# Shaping a minibinder against SHOC-2

The site on the leucine-rich repeat protein SHOC-2 poses a problem of mixed chemistry. Its strands display hydrophobic side chains among polar ones, and the neighboring loops are rich in acids and amides. A binder has to cover the nonpolar surface while compensating any polar group that it cuts off from water.

The target sequence is: MVFVGYVTGGVQDDDDGDDIIENTTSLISHTDGIKALEAPLCYVEQQSSASPINEGLLSSLSNLTSLTLSRNCFTSYPVGGPSQFCSVYTVNLEHNQISKIPFGIFSRAKNLNKLNMKENRISSLPLDIGTWTNMVELNLGTNQLTKIPDDIQLLQSLEVLILSNNLLKRLPATIGNLKKLRVLDLEENKLESIPNDIGYLCELQKLIIQSNQLTSLPRAIGRLANLTLLNVGENNLSSLPEEIGTLENLETLLINDNPSLHHLPFELALCNSLQIMGIENCPLSQIPPDIVNGGPSLVIQFLKMKGPYRSM

The starting design, a helical minibinder of 70 residues, is: MNYENKTPEEKKEDRRKALYEAMLYRAYLRKNASKEEARDLFYDKMRRYIEEKGLYADVDDLYDTFFVGG

Structure prediction before any mutation:
């Protein structure tokens, strides 16, 4: 039996029948134990008495393959214990008020590969995060995280890590040990620097660090051979490293809104895969205004003709 | 729209034009819309833009390029 669902009070009886209806979720039982249960999104009023009932309902579930309790009012993790997750592949608790992932809650979750806790109040990760070795996608966007533990390196199956809209000031150097990581989203944090170890992310395709406090990028960024998208907009960058030119697969470069960025490296002309470059609201004062106003393609042509790469 | 008459190079250029407009509109949305509104506004604008210009482009691809993490 597989079930996901939770109902809190607040049933509205509307006179015209087609008005706003408070959504509810219900228990759905599946006999083969491989079906996913997913709670429909619903509006839940504050007067609900869900805490005791929800804990009891979740504690009785077995053969759970998918848990979706998104867009609810949970303030704590709503499960009874780790034995309930033995068969689960996905957990979605997006848009709740959860402040903590309990230690050991996934200790038996050998199949768990996708965890979405976006839009919660998580301020720290559990000390046993290093046991999540089969996690493929981890979404912790829009939380209150201030740091990422060194044990993040043990998540060797991780392909997608979303940490957008948190309070991170730095990343652990061990982030570079995530050998399968394809997507790293760090948008809207407080990052002052990126560790050189970022360059060990040999499978990385998308790096989003827009809206941070970066003043420079590590030269090691040039080791990211598979990178197709780099977004460093809305920072305080004063330069880009020359090693940007070694990014053979880079298709999209967003450097917009960097008010201290006065020049670009000539090596940018070596990015032969580049299709889109966002340069808006950068002074670029060392490039003639007519060239900057002519757009990114003209800027790249200028860099090629003025630098050592003219004949290429 | 009949895209079978377009060469591979014409299709590539269409995608580039659409990507550029998508980039600009995303920048606009970041300053002028809530995160909750941004997805629908992006899809509406880009569908209209592609149709009006007759471009060979996929709005889902455009969205996924610039809105990582959902």
């Amino acid at each position: 039996m597989v079930f996901v669902g939770y109902v809190t009070g607040g049933v509205q009886d509307d006179d015209d029948g087609d008005d706003i209806i408070e959504n509810t979720t219900s228990l759905i039982s599946h006999t083969d134990g491989i079906k996913a249960l997913e709670a429909p999104l619903c509006y839940v009023e504050q007067q609900s008495s869900a805490s005791p009932i929800n804990e009891g309902l979740l504690s009785s579930l077995s053969n759970l393959t998918s848990l979706t309790l998104s867009r609810n009012c949970f303030t704590s993790y709503p499960v009874g214990g780790p034995s309930q997750f033995c068969s689960v592949y996905t957990v979605n608790l997006e848009h709740n008020q959860i402040s903590k992932i309990p230690f050991g809650i996934f200790s038996r979750a050998k199949n768990l590969n996708k965890l979405n806790m976006k839009e919660n109040r998580i301020s720290s990760l559990p000390l046993d995060i290093g046991t999540w070795t089969n996690m493929v996608e981890l979404n912790l966007g829009t939380n209150q995280l201030t740091k990422i533990p060194d044990d993040i390196q043990l998540l060797q199956s991780l392909e997608v890590l979303i940490l957008s809209n948190n309070l991170l000031k730095r990343l652990p150097a061990t982030i570079g040990n995530l050998k399968k990581l394809r997507v790293l989203d760090l948008e809207e944090n407080k990052l002052e620097s990126i560790p050189n170890d970022i360059g060990y992310l040999c499978e990385l395709q998308k790096l989003i660090i827009q809206s941070n406090q970066l003043t420079s990028l590590p030269r090691a960024i040039g080791r990211l051979a598979n990178l197709t998208l780099l977004n460093v907009g809305e920072n305080n960058l004063s330069s880009l490293p020359e090693e940007i030119g070694t990014l053979e697969n880079l298709e999209t470069l967003l450097i917009n809104d960097n008010p201290s960025l006065h020049h670009l490296p000539f090596e940018l002309a070596l990015c032969n895969s580049l299709q889109i470059m966002g340069i808006e609201n950068c002074p670029l004062s060392q490039i003639p205004p007519d060239i900057v106003n002519g757009g990114p393609s003209l800027v790249i042509q200028f860099l090629k003709m003025k630098g050592p790469y003219r004949s290429m | 729209m009949n895209y079978e008459n377009k060469t591979p190079e014409e299709k590539k250029e269409d995608r580039r034009k659409a990507l550029y407009e998508a980039m600009l509109y995303r920048a606009y949305l970041r300053k002028n819309a809530s995160k909750e509104e941004a997805r629908d506004l992006f899809y509406d604008k880009m569908r209209r833009y592609i149709e009006e210009k007759g471009l060979y482009a996929d709005v889902d691809d455009l969205y996924d390029t610039f809105f990582v993490g959902g």

All structures and binding effects here are computational predictions, with no experimental measurement behind them. Each mutant is made from the running best and compared with it, beginning with the starting design.

## Helix 3 and the tail

The first mutant has isoleucine in place of Phe66, and its predicted affinity is lower. In the starting design, this phenylalanine on binder helix 3 rests against the target's Leu254. The mutant cannot be placed reliably on the target, so its contacts are unknown. Isoleucine is smaller and branches near the backbone, so it may lack the ring's reach. Phe66 stays.

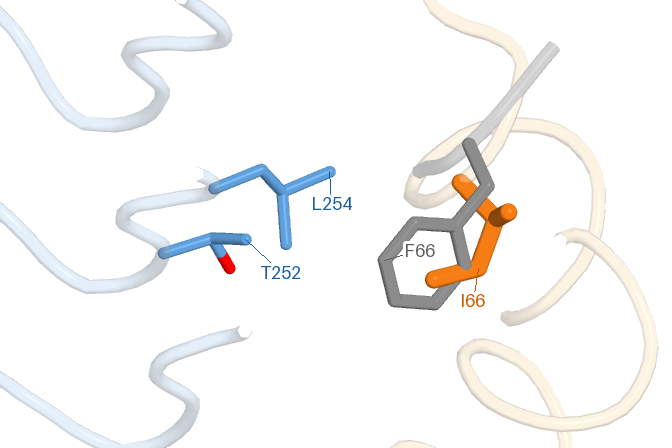
Isoleucine in place of Phe66, laid onto the earlier design's pose, with the old side chain gray, the new one orange, and target residues Thr252 and Leu254 blue. In every panel, a dashed line is a polar contact in that particular model; the text goes by what most predictions agree on, which may be fewer bonds.

Tryptophan in place of Gly69 is disfavored by the calculation. The glycine, in the binder's C-terminal tail, grazes the target's Lys118, Asn139, Ile162 and Asp185. With tryptophan, no dependable binding arrangement emerges. A bulky indole may not fit where the backbone runs so close to the target, or the tail may need glycine's flexibility.

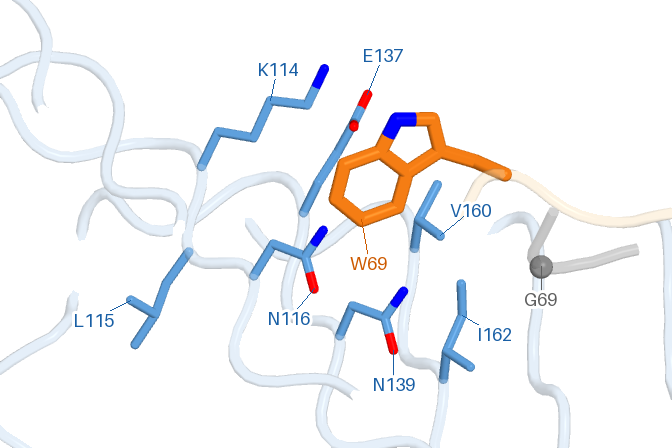
Tryptophan in place of Gly69, with target residues including Asn116, Glu137, Asn139, Val160 and Ile162.

## Helix 1 beside the polar loops

With leucine in place of Ala27, predicted affinity is much higher. The alanine, on binder helix 1, makes no lasting contact with the target, whereas leucine lies against the target's Asn256 and Glu280. The binder's Lys31 also gains a salt bridge to the target's Asp257.

Even polar residues offer methylene groups and flat faces for packing, and the longer side chain probably fills space that alanine leaves empty. Leucine is also well suited to a helix. This mutant becomes the running best, and Leu27 is carried forward.

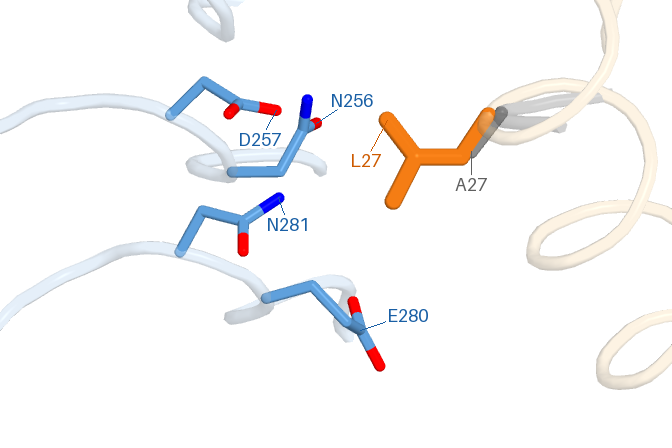
Leucine in place of Ala27, with target residues Asn256, Asp257, Glu280 and Asn281.

## The binder's loop glycines

The next mutant combines asparagine in place of Gly54 with glutamine in place of Gly70, and the calculation strongly disfavors it. Binder position 54 lies in a loop and has no persistent target contact with either residue. At the end of the chain, Gly70 brushes the target's Lys118, and glutamine adds only a glancing contact with the target's Glu187. The binder's Arg16 newly settles against the target's Gln275. These contacts do not explain so large a loss, and neither swap is kept.

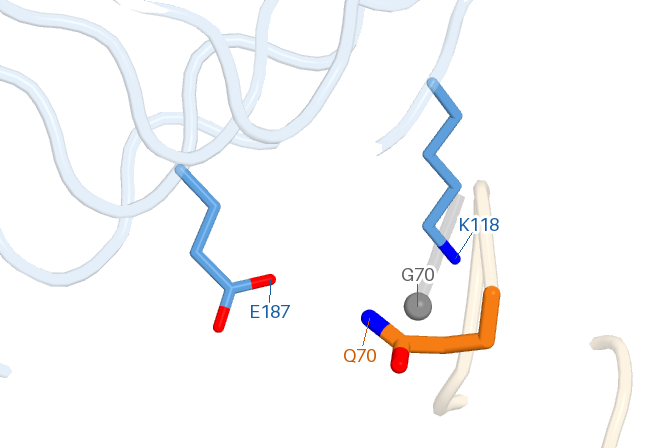
Glutamine in place of Gly70 in the double mutant, with target residues Lys118 and Glu187.

On its own, glutamine in place of Gly70 gives lower predicted affinity. Like glycine, it only skims the target's Lys118, so the added side chain finds no firm partner. The loss is smaller than in the double mutant, which suggests that Asn54 adds a cost there, perhaps by altering the binder's loop. Both glycines remain.

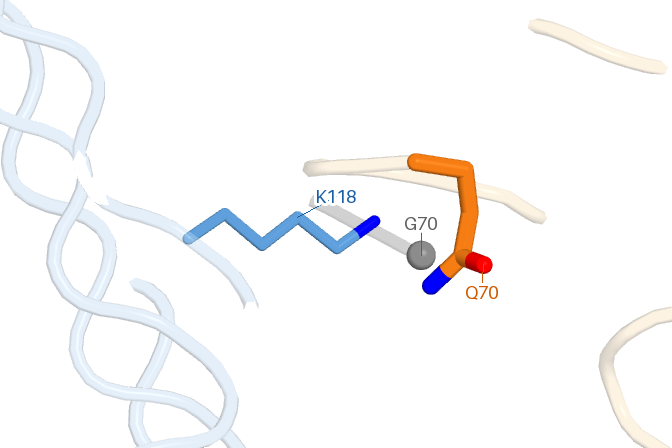
Glutamine in place of Gly70, with target residue Lys118.

## Helix 1 near target Gln275 and Ile276

Leucine in place of Arg15 is disfavored in the calculation. Both side chains make only marginal contact with the target's Gln275, and elsewhere the binder's Tyr20 gains a hydrogen bond to the target's Glu280. The contacts leave the loss unexplained, though a charged residue may suit this edge position better than a greasy one. Arg15 is retained.

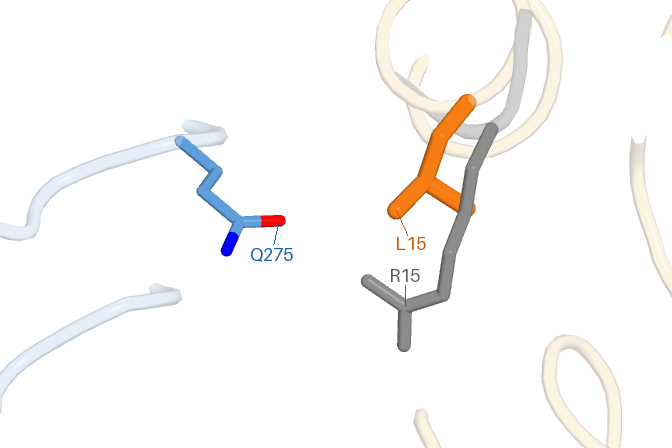
Leucine in place of Arg15, with target residue Gln275.

Phenylalanine in place of Leu19 makes predicted affinity much lower. In the running best, this leucine nestles against the target's Ile276, pairing aliphatic side chains. The mutant's position on the target is uncertain. One reasonable inference is that the spot suits leucine's shape and cannot accommodate a larger, rigid ring, however hydrophobic.

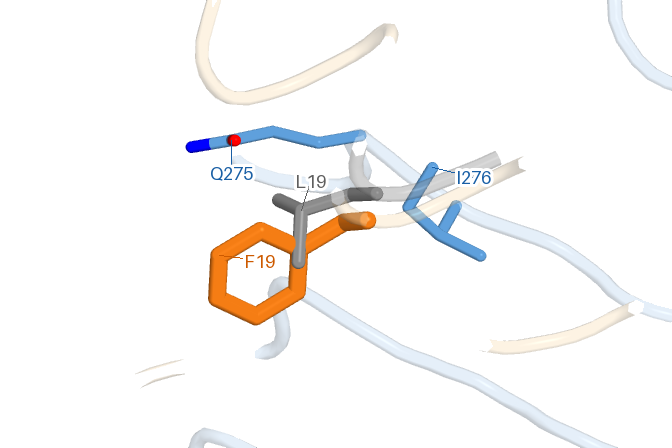
Phenylalanine in place of Leu19, with target residues Gln275 and Ile276.

## The binder's C-terminal end on the strands

For leucine in place of Phe66, predicted affinity is far lower. The ring's packing against the target's Leu254 gives way to faint contacts with Thr252 and Leu254. The binder's Val68 picks up contact with the target's Asp185, evidently without compensating. Isoleucine and leucine both fall short at position 66, which suggests that the reach or broad face of phenylalanine matters.

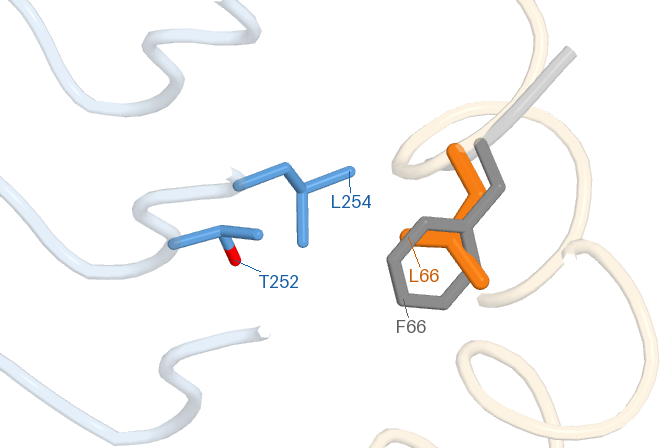
Leucine in place of Phe66, with target residues Thr252 and Leu254.

A mutant with tyrosine in place of Val68 is disfavored by the calculation. This tail valine sits against the target's Ile208, and tyrosine keeps that contact while extending to Leu229. The wider contact does not account for the result. Possibly the ring strains the tail or shields nearby polar groups from water. The running best is unchanged.

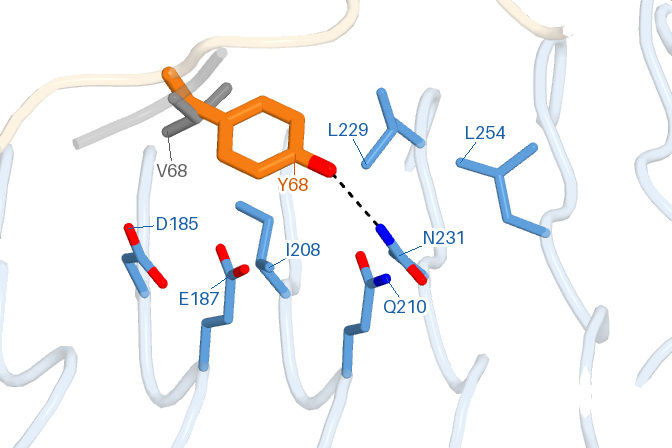
Tyrosine in place of Val68, with target residues including Asp185, Ile208, Gln210 and Leu229.

## The target's acidic loops

Histidine in place of Arg15, together with glutamate in place of Arg26, gives much lower predicted affinity. Before the swaps, Arg15 lightly touches the target's Gln275, while Arg26 forms a salt bridge with the target's Glu187 and a hydrogen bond to its Gln210. The mutant yields no trustworthy model of the complex. A negative charge facing Glu187 is the likelier cause, but neither swap is tested alone.

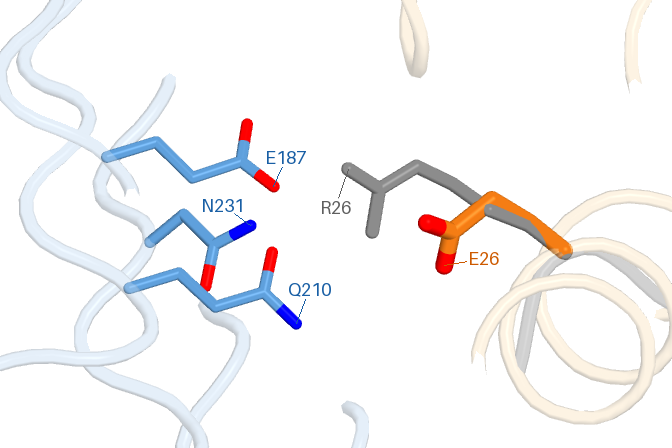
Glutamate in place of Arg26, laid onto the earlier design's pose, with target residues Glu187, Gln210 and Asn231.

Arginine in place of Lys35 is strongly disfavored by the calculation. Either residue reaches from binder helix 2 to form a salt bridge with the target's Glu188, and the mutant adds packing between binder Arg16 and target Gln275. Nothing in these contacts explains the drop. Preserving a charge does not guarantee an equivalent prediction, and Lys35 stays.

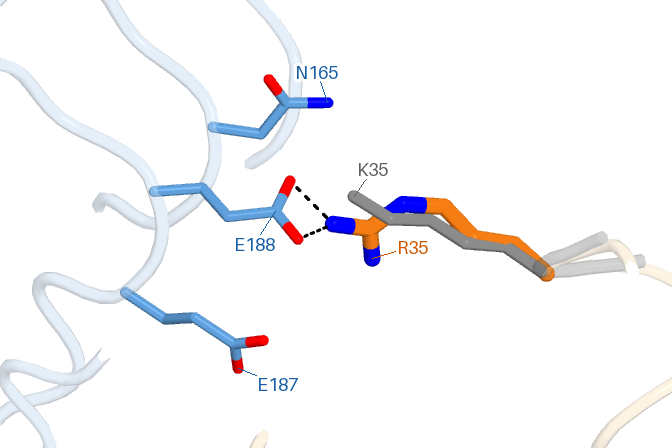
Arginine in place of Lys35, with target residues Asn165, Glu187 and Glu188.

## Along the face of helix 1

With arginine in place of Leu19, predicted affinity is far lower. Leucine leans on the target's Ile276, while the arginine mutant has no clearly defined placement. Burying a charge against that hydrophobic side chain would probably be costly. Taken with the phenylalanine result, this suggests that position 19 needs both nonpolar character and moderate size.

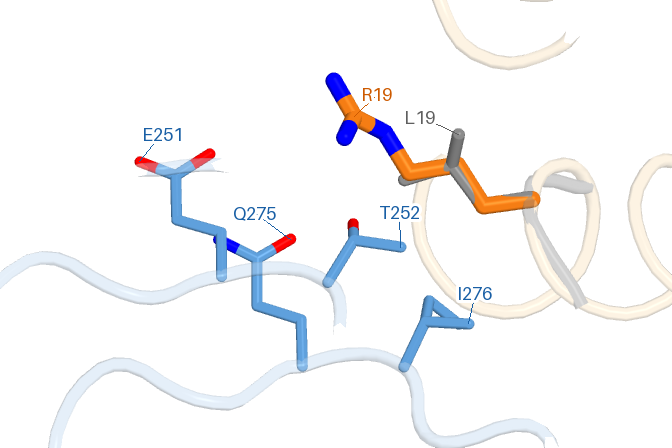
Arginine in place of Leu19, laid onto the earlier design's pose, with target residues Glu251, Thr252, Gln275 and Ile276.

A mutant carrying histidine in place of Met23 and tyrosine in place of Lys45 is strongly favored by the calculation. Methionine lies across the target's Leu254, Ile276 and Gly278. Histidine keeps Leu254 and Gly278, trades Ile276 for Asn256, and forms a hydrogen bond to the target's Glu280. Elsewhere, binder Arg15 gains a hydrogen bond to target Gln275, binder Arg16 rests against that same glutamine, and binder Tyr20 hydrogen-bonds to Glu280.

Histidine's ring can both pack and donate a hydrogen bond, which plausibly suits this border between nonpolar strands and polar loops. Position 45, on binder helix 2, has no stable target contact before or after, but it could affect the binder's own fold, so the credit cannot be divided. Both swaps enter the running best.

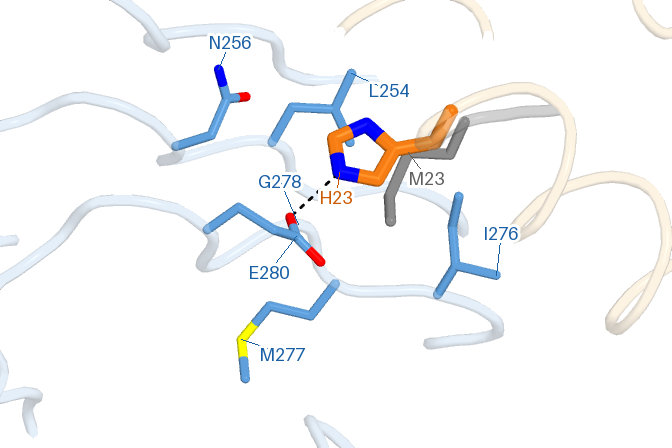
Histidine in place of Met23, with target residues Leu254, Asn256, Ile276, Met277, Gly278 and Glu280.

Pairing glutamine in place of Leu19 with alanine in place of Arg30 leaves predicted affinity much lower. In the running best, Leu19 covers the target's Ile276, and Arg30 forms salt bridges with the target's Glu187, Glu188 and Glu234, plus a hydrogen bond to its Ser211. How the mutant would sit on the target is unresolved. Glutamine makes a nonpolar contact position polar, and alanine removes a charge from the acidic cluster, so either or both could be responsible. Neither is kept.

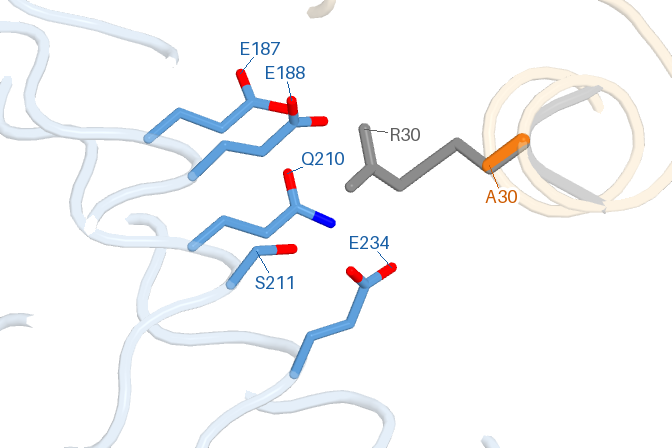
Alanine in place of Arg30, laid onto the earlier design's pose, with target residues Glu187, Glu188, Gln210, Ser211 and Glu234.

## The whole interface

The best design overall is: MNYENKTPEEKKEDRRKALYEAHLYRLYLRKNASKEEARDLFYDYMRRYIEEKGLYADVDDLYDTFFVGG

It differs from the start by His23, Leu27 and Tyr45. Its predicted affinity is much higher than that of the starting design, and its interface is modelled with confidence.

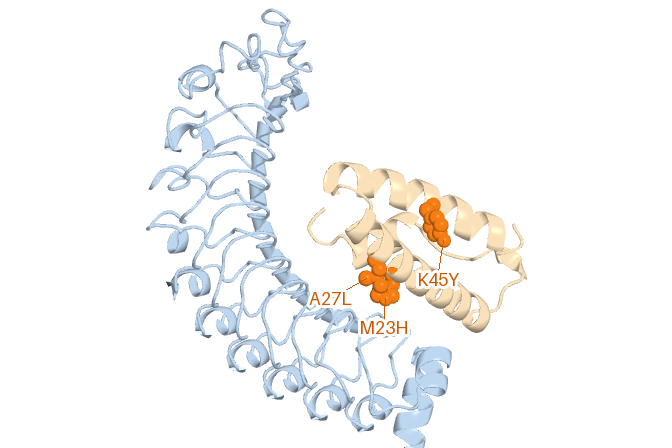
The final complex, with the target pale blue, the binder pale orange, and the side chains that differ from the start as orange spheres.

The predictions favor a binder whose helix 1 matches each chemical zone of the site. Aliphatic Leu19 and aromatic Tyr20 cover the target's Ile276, with Tyr20 also reaching its Pro296. Around the target's Glu280, Tyr20 and His23 supply hydrogen bonds while Leu24 and Leu27 supply packing, although His23 is only tested alongside Tyr45. Positive side chains face the acidic loops: Arg26 and Arg30, joined by Lys35 from helix 2. At the edge, Arg15 and Arg16 meet the target's Gln275.

Toward the C terminus, the predictions favor aromatic Phe66 against the target's Leu254 and Ile276, and compact Val68 against its Ile208. The final glycines make backbone hydrogen bonds, Gly69 to the target's Lys118 and Asp185, and Gly70 to Lys118.

The calculations argue against added bulk in the tail, a ring or a charge at position 19, smaller aliphatic residues at 66, leucine at 15 and arginine at 35. Reversing or removing the positive charges at 26 and 30 also looks unfavorable, though that evidence comes only from paired swaps.